Mutating a helical minibinder against a head decoration protein

The most distinctive residue of this site is a leucine, a large hydrophobic side chain on an alanine-rich helix, with a proline-containing loop nearby. The target is a head decoration protein from Gammaproteobacteria, possibly just one domain of it. All structures here are predicted, and every binding outcome is computed from them rather than measured.

Target sequence: MSVKLETRRVGDFVLSEANGSLSRDDIVIDTGVLVPGTVLAKLTATGKYVQLAAAPADPVTGSHVPVAILYGHADATAGDVPAVAYTRLTEVRADMLVWPEGYDEAEQTAALLALAGSHIVAR

Starting binder, 94 residues: GHHHHRELTEEERELIERLAERYAEENEEIFEILAEIEDEEFVRKVLRVLAMNFLYPLGQHLGDPDLALNEEAIDIVIEIMTRHRRRMRRRLQQ

Predicted starting complex, target first:
Amino acid sequence: MSVKLETRRVGDFVLSEANGSLSRDDIVIDTGVLVPGTVLAKLTATGKYVQLAAAPADPVTGSHVPVAILYGHADATAGDVPAVAYTRLTEVRADMLVWPEGYDEAEQTAALLALAGSHIVAR
Amino acid sequence: GHHHHRELTEEERELIERLAERYAEENEEIFEILAEIEDEEFVRKVLRVLAMNFLYPLGQHLGDPDLALNEEAIDIVIEIMTRHRRRMRRRLQQ
């Protein structure tokens, strides 16, 4: 018997993007097993990306600042991996974004407002 | 606590104020959106997150990466953003 689990499909969260690869950057995911639609932060020290943290680290690393949305699946359990993210000029479905555990509506609103500064707009 | 709660210099306060004013002026649409939200506690929480996001790159520039955790700095930025939101709310009531 196979168990059919809800899985995130690449591109399901995207409503529109700019022509070609204008909305996408090649990135490196530092850690974790991440799915399409995961909101990402960038570690300032390494330039690598992680899932957005619910609160700033102490000392801060940049992990609390939303900057991108993961395009596809990434499994970095055995070390960092290349990936693709939307970093600009993208319209996304708000209800398909993946937030940190415990992220409330106000925190999500703030993150979406910040992402809108790079013209990543949630609907 | 015994870390990250240093007093800001007057020069740092003035810089934070000036840059937060510029940020708010350049991002008026944020405050237009927030001006339509009636729940003041919800808005204050949103502004706190925005303030910490704003202070992160500033802290990196100043050689104090933990500025985004400094409550005095956060409060300064929230106050400036709150004034901009109030200005937008007054416009909506006209």

Initially, Ile30, Ile33 and Leu34 on the binder's second helix gather around that leucine, target Leu113. Phe42, Lys45, Val46, Val49 and Leu50 on the third helix lie along the same target helix, while Met52, Tyr56, Asp66 and Leu69 meet the loop running from target Pro56 to Val65. Each step mutates the reference, meaning the best design so far, and only an improvement is carried forward.

Step 1. The sequence containing H4K is predicted to bind the target more loosely. His4, in a loop near the binder's N terminus, only grazes target Asp58, and the lysine makes no lasting contact. A positive charge near an aspartate sounds useful, but no salt bridge forms. So small a contact change does not really explain the loss.

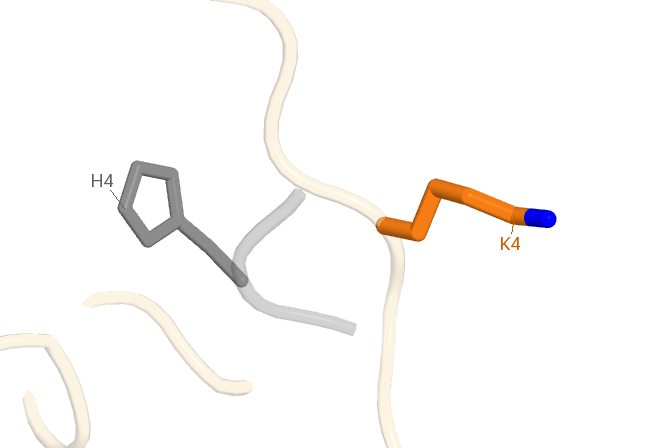
H4K with the old binder laid onto the new pose, the old side chain gray and the new one orange; target residues, blue in these close-ups, are too distant to be drawn here. In every panel, a dashed line is a polar contact in that particular model; a bond that most other predictions lack is treated as absent in the text.

Step 2. Provided M52K+Q60E is present, the binder's modelled hold loosens sharply. Both positions are on the third helix. Met52 rests against target Pro56, whereas the lysine leaves it and just brushes target His64. Glu60 sits closer against target Thr44 than the glutamine does. Elsewhere, binder Lys45 loses its salt bridge to target Asp104, and binder Leu69 loses target Asp58. Trading a nonpolar proline contact for a charge is a plausible cause, but the mutations are not separated.

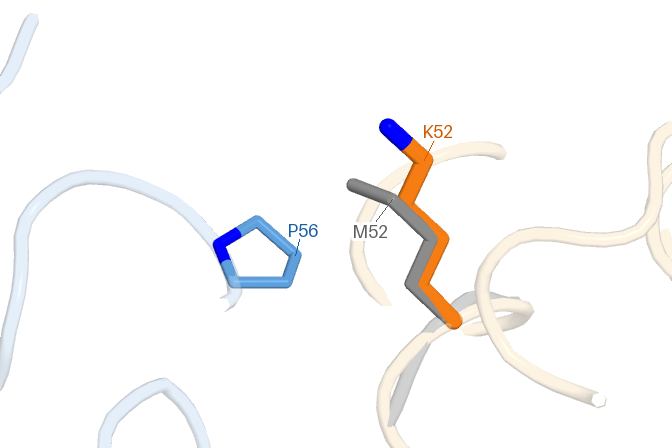
M52K beside target Pro56.

Step 3. The L50V variant is predicted to bind about as well. Leu50, on the third helix, reaches target Ala110 and Leu113, while the shorter valine keeps only Ala110. Binder Phe42 also loses target Thr109, and the Lys45 salt bridge goes. These particular contacts appear dispensable, but nothing is gained, so Leu50 stays.

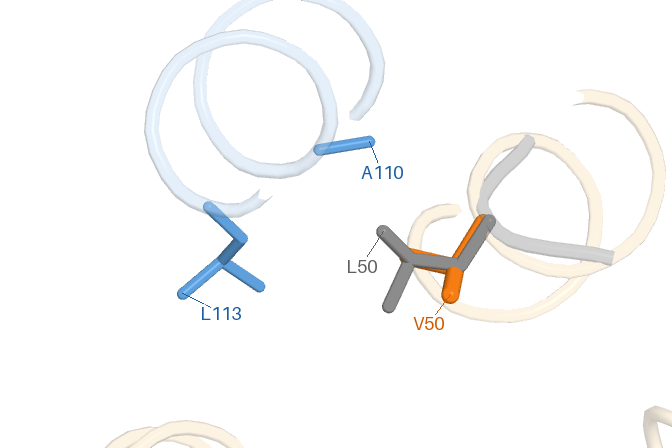
L50V with target Ala110 and Leu113.

Step 4. With L34W+D66M, predicted binding is far weaker, and the binder cannot be placed reliably on the target. In the reference, Leu34 leans on target Leu113. Binder Asp66, in a loop, touches target Pro59 and hydrogen-bonds to the backbone of Val60, despite the like charge of target Asp58 nearby. Tryptophan may crowd the leucine cluster, and methionine's side chain cannot replace a polar anchor. Either could be responsible.

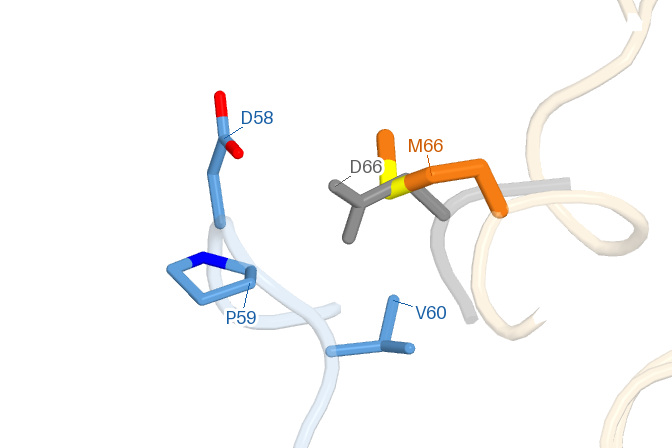
D66M with target Asp58, Pro59 and Val60.

Step 5. Provided F42L is present, the predicted hold loosens drastically, again leaving no trustworthy pose. Phe42, on the third helix, covers target Glu105, Ala106 and Thr109. Leucine is also hydrophobic, so the likely requirement is the broad, flat ring, which suits the shallow surface around an alanine.

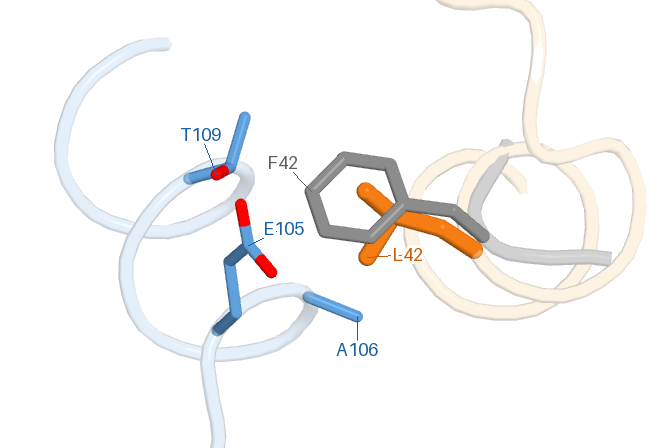
F42L with target Glu105, Ala106 and Thr109.

Step 6. The E29F+H61R variant binds better in the prediction and becomes the reference. Glu29, on the second helix, has no persistent contact, but phenylalanine reaches target Ala116, extending the nonpolar patch beside Leu113. Position 61, on the third helix, stays off the target as either histidine or arginine. The new ring contact is the visible change, although this pair cannot tell us which mutation earns the gain.

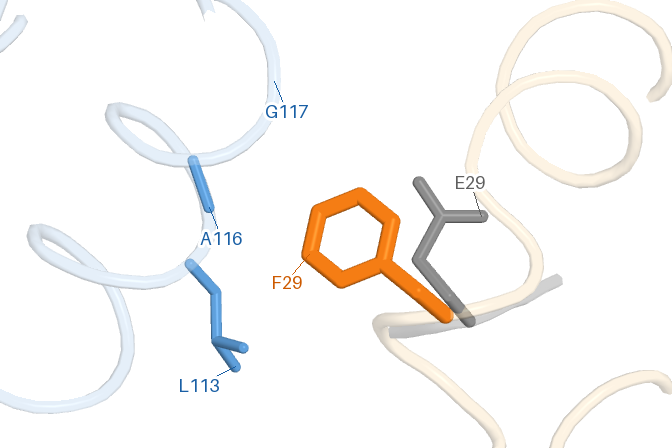
E29F with target Leu113, Ala116 and Gly117.

Step 7. The sequence containing T82A is expected to bind with about the same tightness. Position 82 is on the binder's fourth helix, and neither side chain engages the target. Alanine generally favors helices, but that brings no evident benefit here, and Thr82 stays.

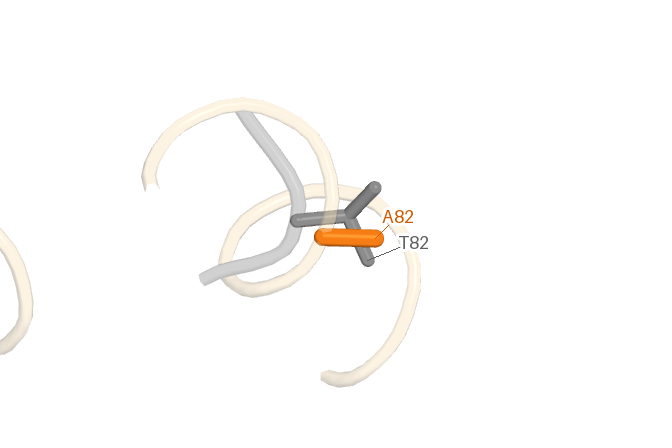
T82A, with no target residue near enough to draw.

Step 8. With A68L, the computed hold loosens. Ala68, in a binder loop, just skims target His64, and leucine makes fuller contact with it. However, binder His4 loses a hydrogen bond to target Asp58, Lys45 loses target Glu107, and Tyr56 loses target Thr61. The added bulk may shift the binder, buying a local contact at the expense of others.

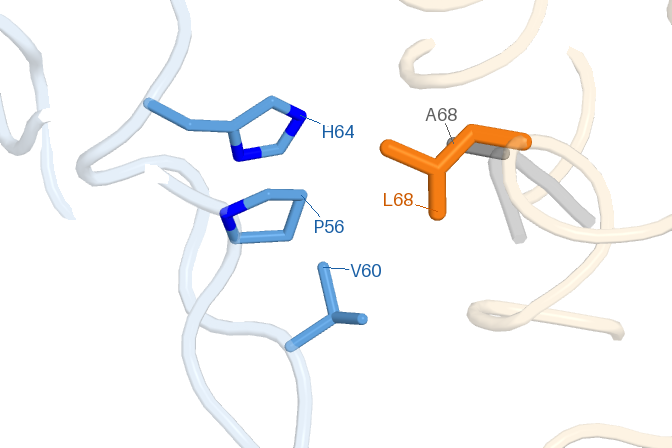
A68L with target Pro56, Val60 and His64.

Step 9. The I30M+F42T variant is predicted to bind far worse. Methionine at 30 keeps the isoleucine's contact with target Leu113. Threonine at 42 hardly reaches target Ala106 and gives up Glu105 and Thr109. Given step 5, the missing ring is the stronger suspect, though a cost from Met30 cannot be excluded.

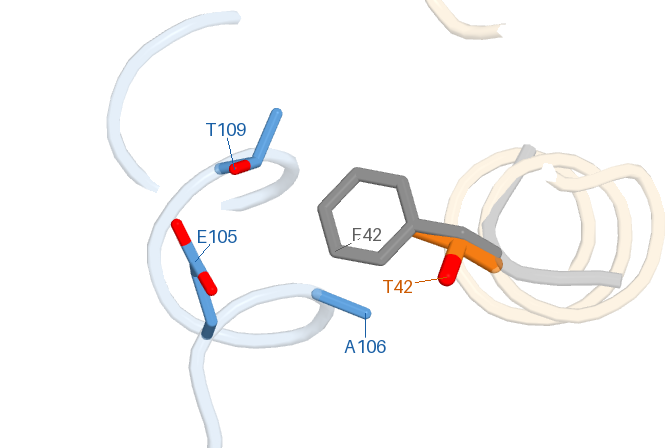
F42T with target Glu105, Ala106 and Thr109.

Step 10. The sequence containing F42H binds much more loosely in the model. Histidine still meets target Glu105 and Ala106 but misses Thr109, and binder Lys45 loses both its salt bridge to target Asp104 and its contact with Glu107. Since step 3 tolerates similar losses, the contact pattern alone is a poor explanation. Position 42 seems to need size, flatness and hydrophobicity together, and histidine's ring is smaller and more polar.

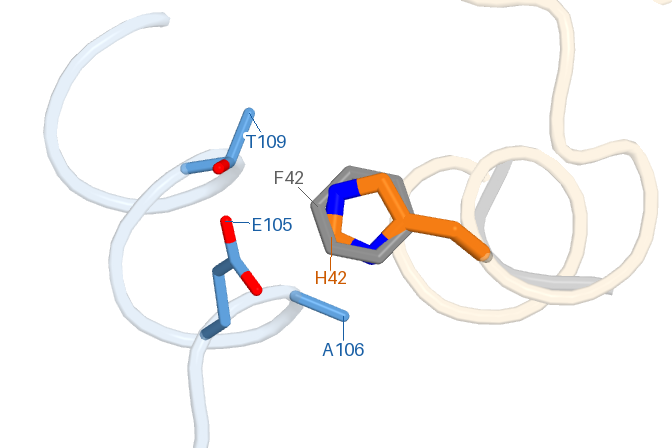
F42H with target Glu105, Ala106 and Thr109.

Step 11. Provided Y56G is present, the predicted hold tightens, and this becomes the reference. Tyr56, on the third helix, looks like an anchor: it hydrogen-bonds to target Thr44 and the backbone of Thr61 and Gly62, and lies against Val60, His64 and Val65. Glycine only grazes His64 and Val65. Yet binder Met52 gains a backbone hydrogen bond with target His64, and binder Val49 reaches target Glu107. Removing the ring probably lets the helix settle closer, so a well-connected side chain can still be in the way.

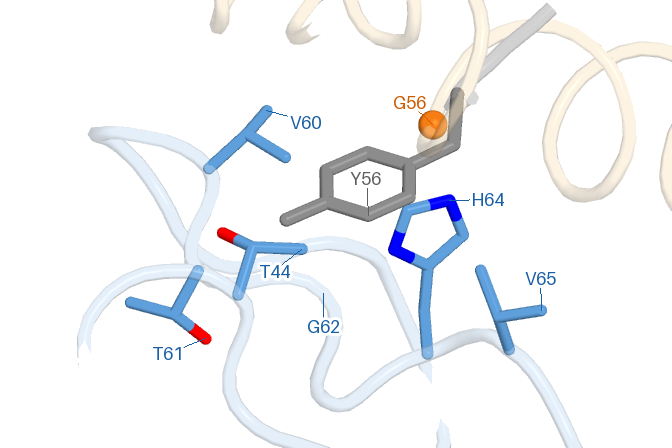
Y56G with target Thr44, Val60, Thr61, Gly62, His64 and Val65.

Step 12. The D66N variant is predicted to bind about as well. Asparagine keeps the contact with target Pro59 and the hydrogen bond to the Val60 backbone, while losing other contact with Val60. It also removes the like-charge pairing with target Asp58, apparently to no advantage. The hydrogen bond may matter more than the charge. Asp66 stays.

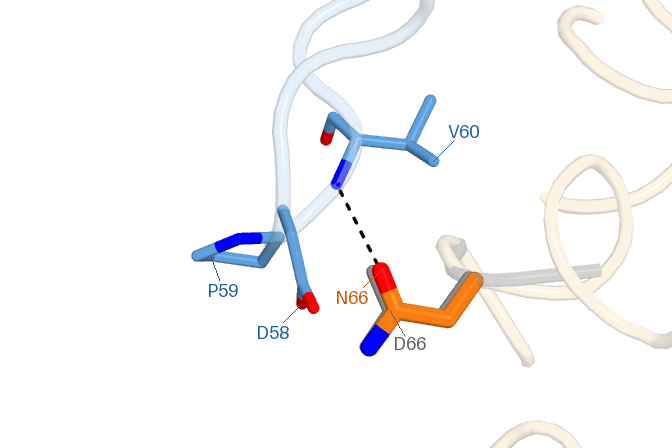
D66N with target Asp58, Pro59 and Val60.

Step 13. For the sequence containing L34F+K45L, predicted binding falls steeply and no dependable complex emerges. In the reference, Leu34 touches target Leu113, and Lys45 touches target Ala106. As in step 4, an aromatic at 34 might overfill the cluster. Equally, leucine at 45 removes a positive charge from an acidic part of the target. Neither mutation is tested alone.

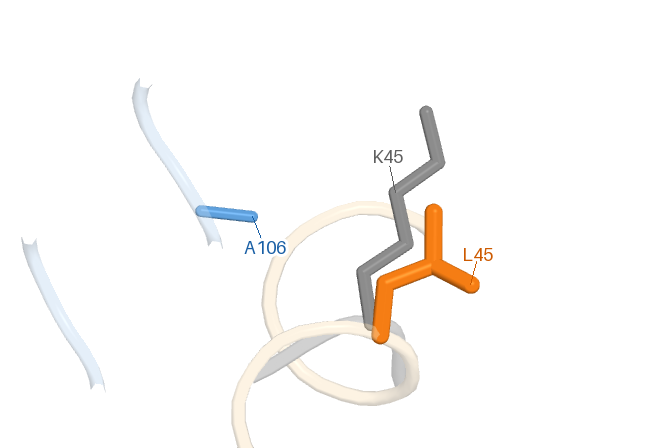
K45L beside target Ala106, with the variant laid onto the earlier design's pose.

Step 14. With F29I, the modelled hold loosens. Phe29 lies over target Ala116 and Gly117, whereas isoleucine fails to stay in touch with the target, although binder Leu50 regains target Leu113. Hydrophobicity alone is evidently insufficient at 29. The lost contact need not be the whole cause, since a beta-branched side chain may also sit poorly at this point in the helix.

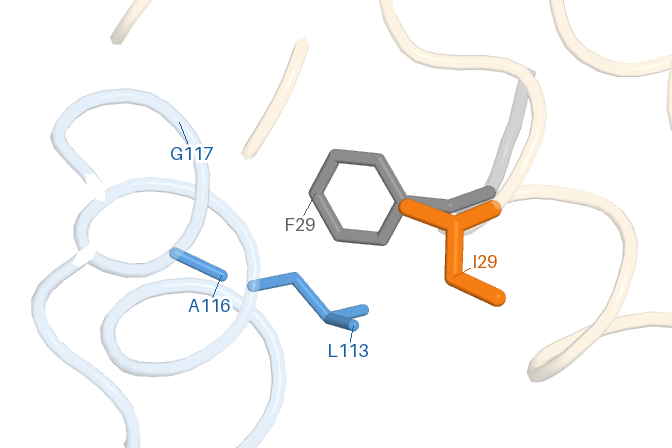
F29I with target Leu113, Ala116 and Gly117.

Step 15. The I80L variant should bind about as well, according to the prediction. Neither residue at this fourth-helix position meets the target. Binder His4 picks up contact with target Asp58 without a clear effect, and Ile80 stays.

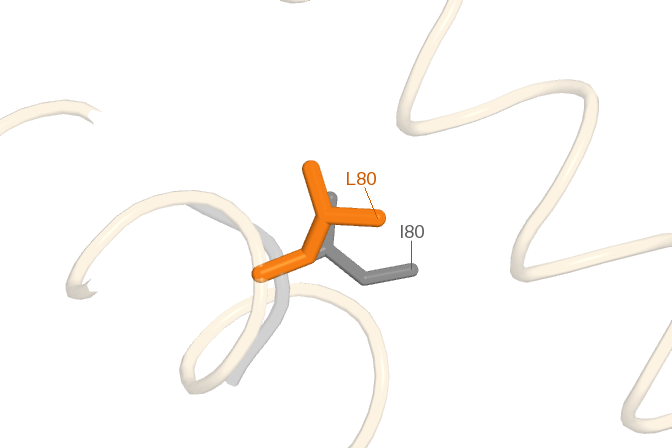
I80L, with no target residue close enough to show.

Step 16. The sequence containing G56D+L69T is predicted to bind far more loosely. Aspartate fills the space at 56, touching target Val60, His64 and Val65 and hydrogen-bonding to His64. Loop residue Leu69 spans target Pro56, Asp58 and Val60, but threonine scarcely reaches Pro56. Binder Asn53, Gln60 and Pro65 gain contacts, while Met52 loses its backbone hydrogen bond and Asp66 loses its grip on target Pro59 and Val60. The target loop seems to be held differently, whether from refilling 56, shrinking 69, or both.

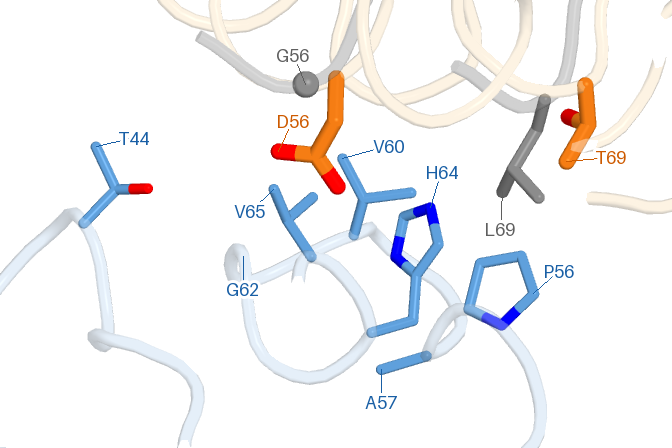
G56D+L69T with target Thr44, Pro56, Ala57, Val60, Gly62, His64 and Val65.

Step 17. Provided N53I is present, the computed hold tightens, giving a new reference. Asn53, on the third helix, only brushes target His64, Val65, Pro66 and Ala114. Isoleucine sits firmly against Pro66 and Ala114, where the target's loop and helix come together. Binder Leu50 also reaches target Leu113, and binder Pro57 meets target Val65. This nonpolar nook presumably suits a hydrocarbon side chain better than an amide that needs hydrogen-bond partners.

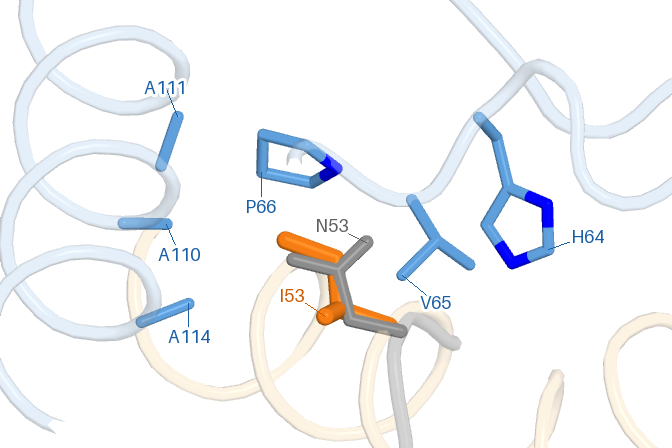
N53I with target His64, Val65, Pro66, Ala110, Ala111 and Ala114.

Step 18. The F29E variant is predicted to bind about as well, so Phe29 stays. Restoring the original glutamate gives up target Ala116 and Gly117, showing that the ring is dispensable in this background. Perhaps Ile53 now compensates, or Arg61 contributes to the gain in step 6. The contacts do not explain why glutamate is tolerated here when isoleucine is not in step 14.

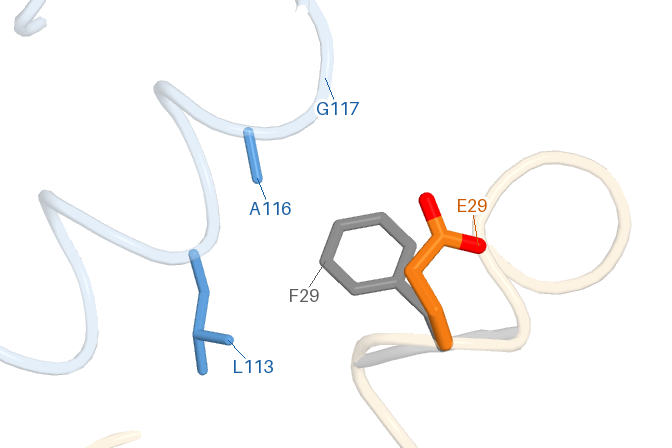
F29E with target Leu113, Ala116 and Gly117.

Step 19. The sequence containing F29Y binds with essentially unchanged predicted tightness. Tyrosine lies against target Leu113 and Ala116 and adds hydrogen bonds to the backbone of Leu113 and Gly117. Binder His4 also hydrogen-bonds to target Asp58. These bonds may merely replace ones made with water, and Phe29 is kept.

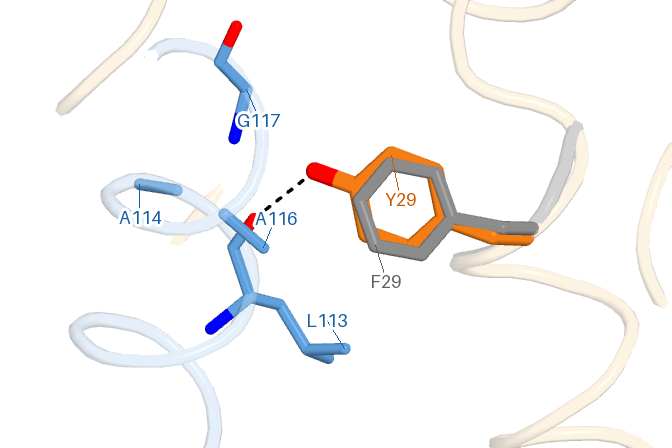
F29Y with target Leu113, Ala114, Ala116 and Gly117.

The best design is therefore the reference from step 17, carrying E29F+N53I+Y56G+H61R. It is predicted to bind far better than the starting binder, with a confidently modelled interface.

Final binder: GHHHHRELTEEERELIERLAERYAEENEFIFEILAEIEDEEFVRKVLRVLAMIFLGPLGQRLGDPDLALNEEAIDIVIEIMTRHRRRMRRRLQQ

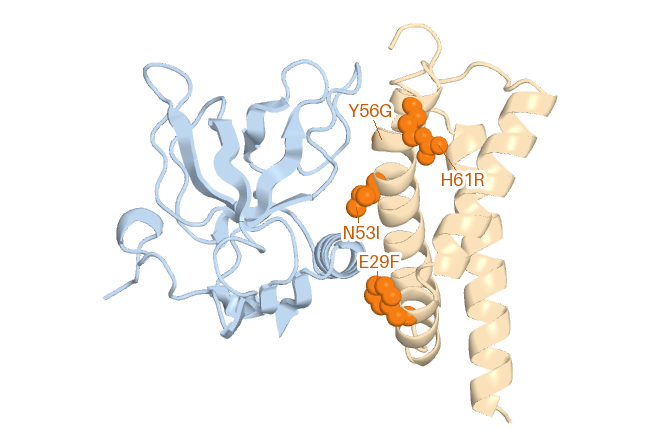
The whole final complex, target pale blue and binder pale orange, with side chains that differ from the start as orange spheres.

What does this target want from a binder? Along its helix, the predictions favor nonpolar coverage: binder Ile30, Ile33 and Leu34 around target Leu113, and binder Val46, Val49 and Leu50 over the surface around target Ala110. Valine is acceptable at 50. The clearest requirement is phenylalanine at 42, against target Glu105 and Ala106. Binder Lys45 pairs with target Asp104, although that salt bridge can be lost without a predicted penalty.

Toward the target's loop, the predictions favor isoleucine at 53 against target Pro66 and Ala114, and glycine at 56, which seems to allow a close approach. Binder Met52 and Leu69 provide nonpolar contact with target Pro56, and either aspartate or asparagine at 66 hydrogen-bonds to the target's Val60 backbone. Position 29 accepts phenylalanine, tyrosine or glutamate in the final background.

They argue against leucine or histidine at 42, tyrosine at 56, leucine at 68, isoleucine at 29 and lysine at 4. Aromatics at 34, threonine at 42 or 69, leucine at 45, lysine at 52, aspartate at 56 and methionine at 66 also deserve caution, but they fare badly only in pairs, so their individual costs remain unknown.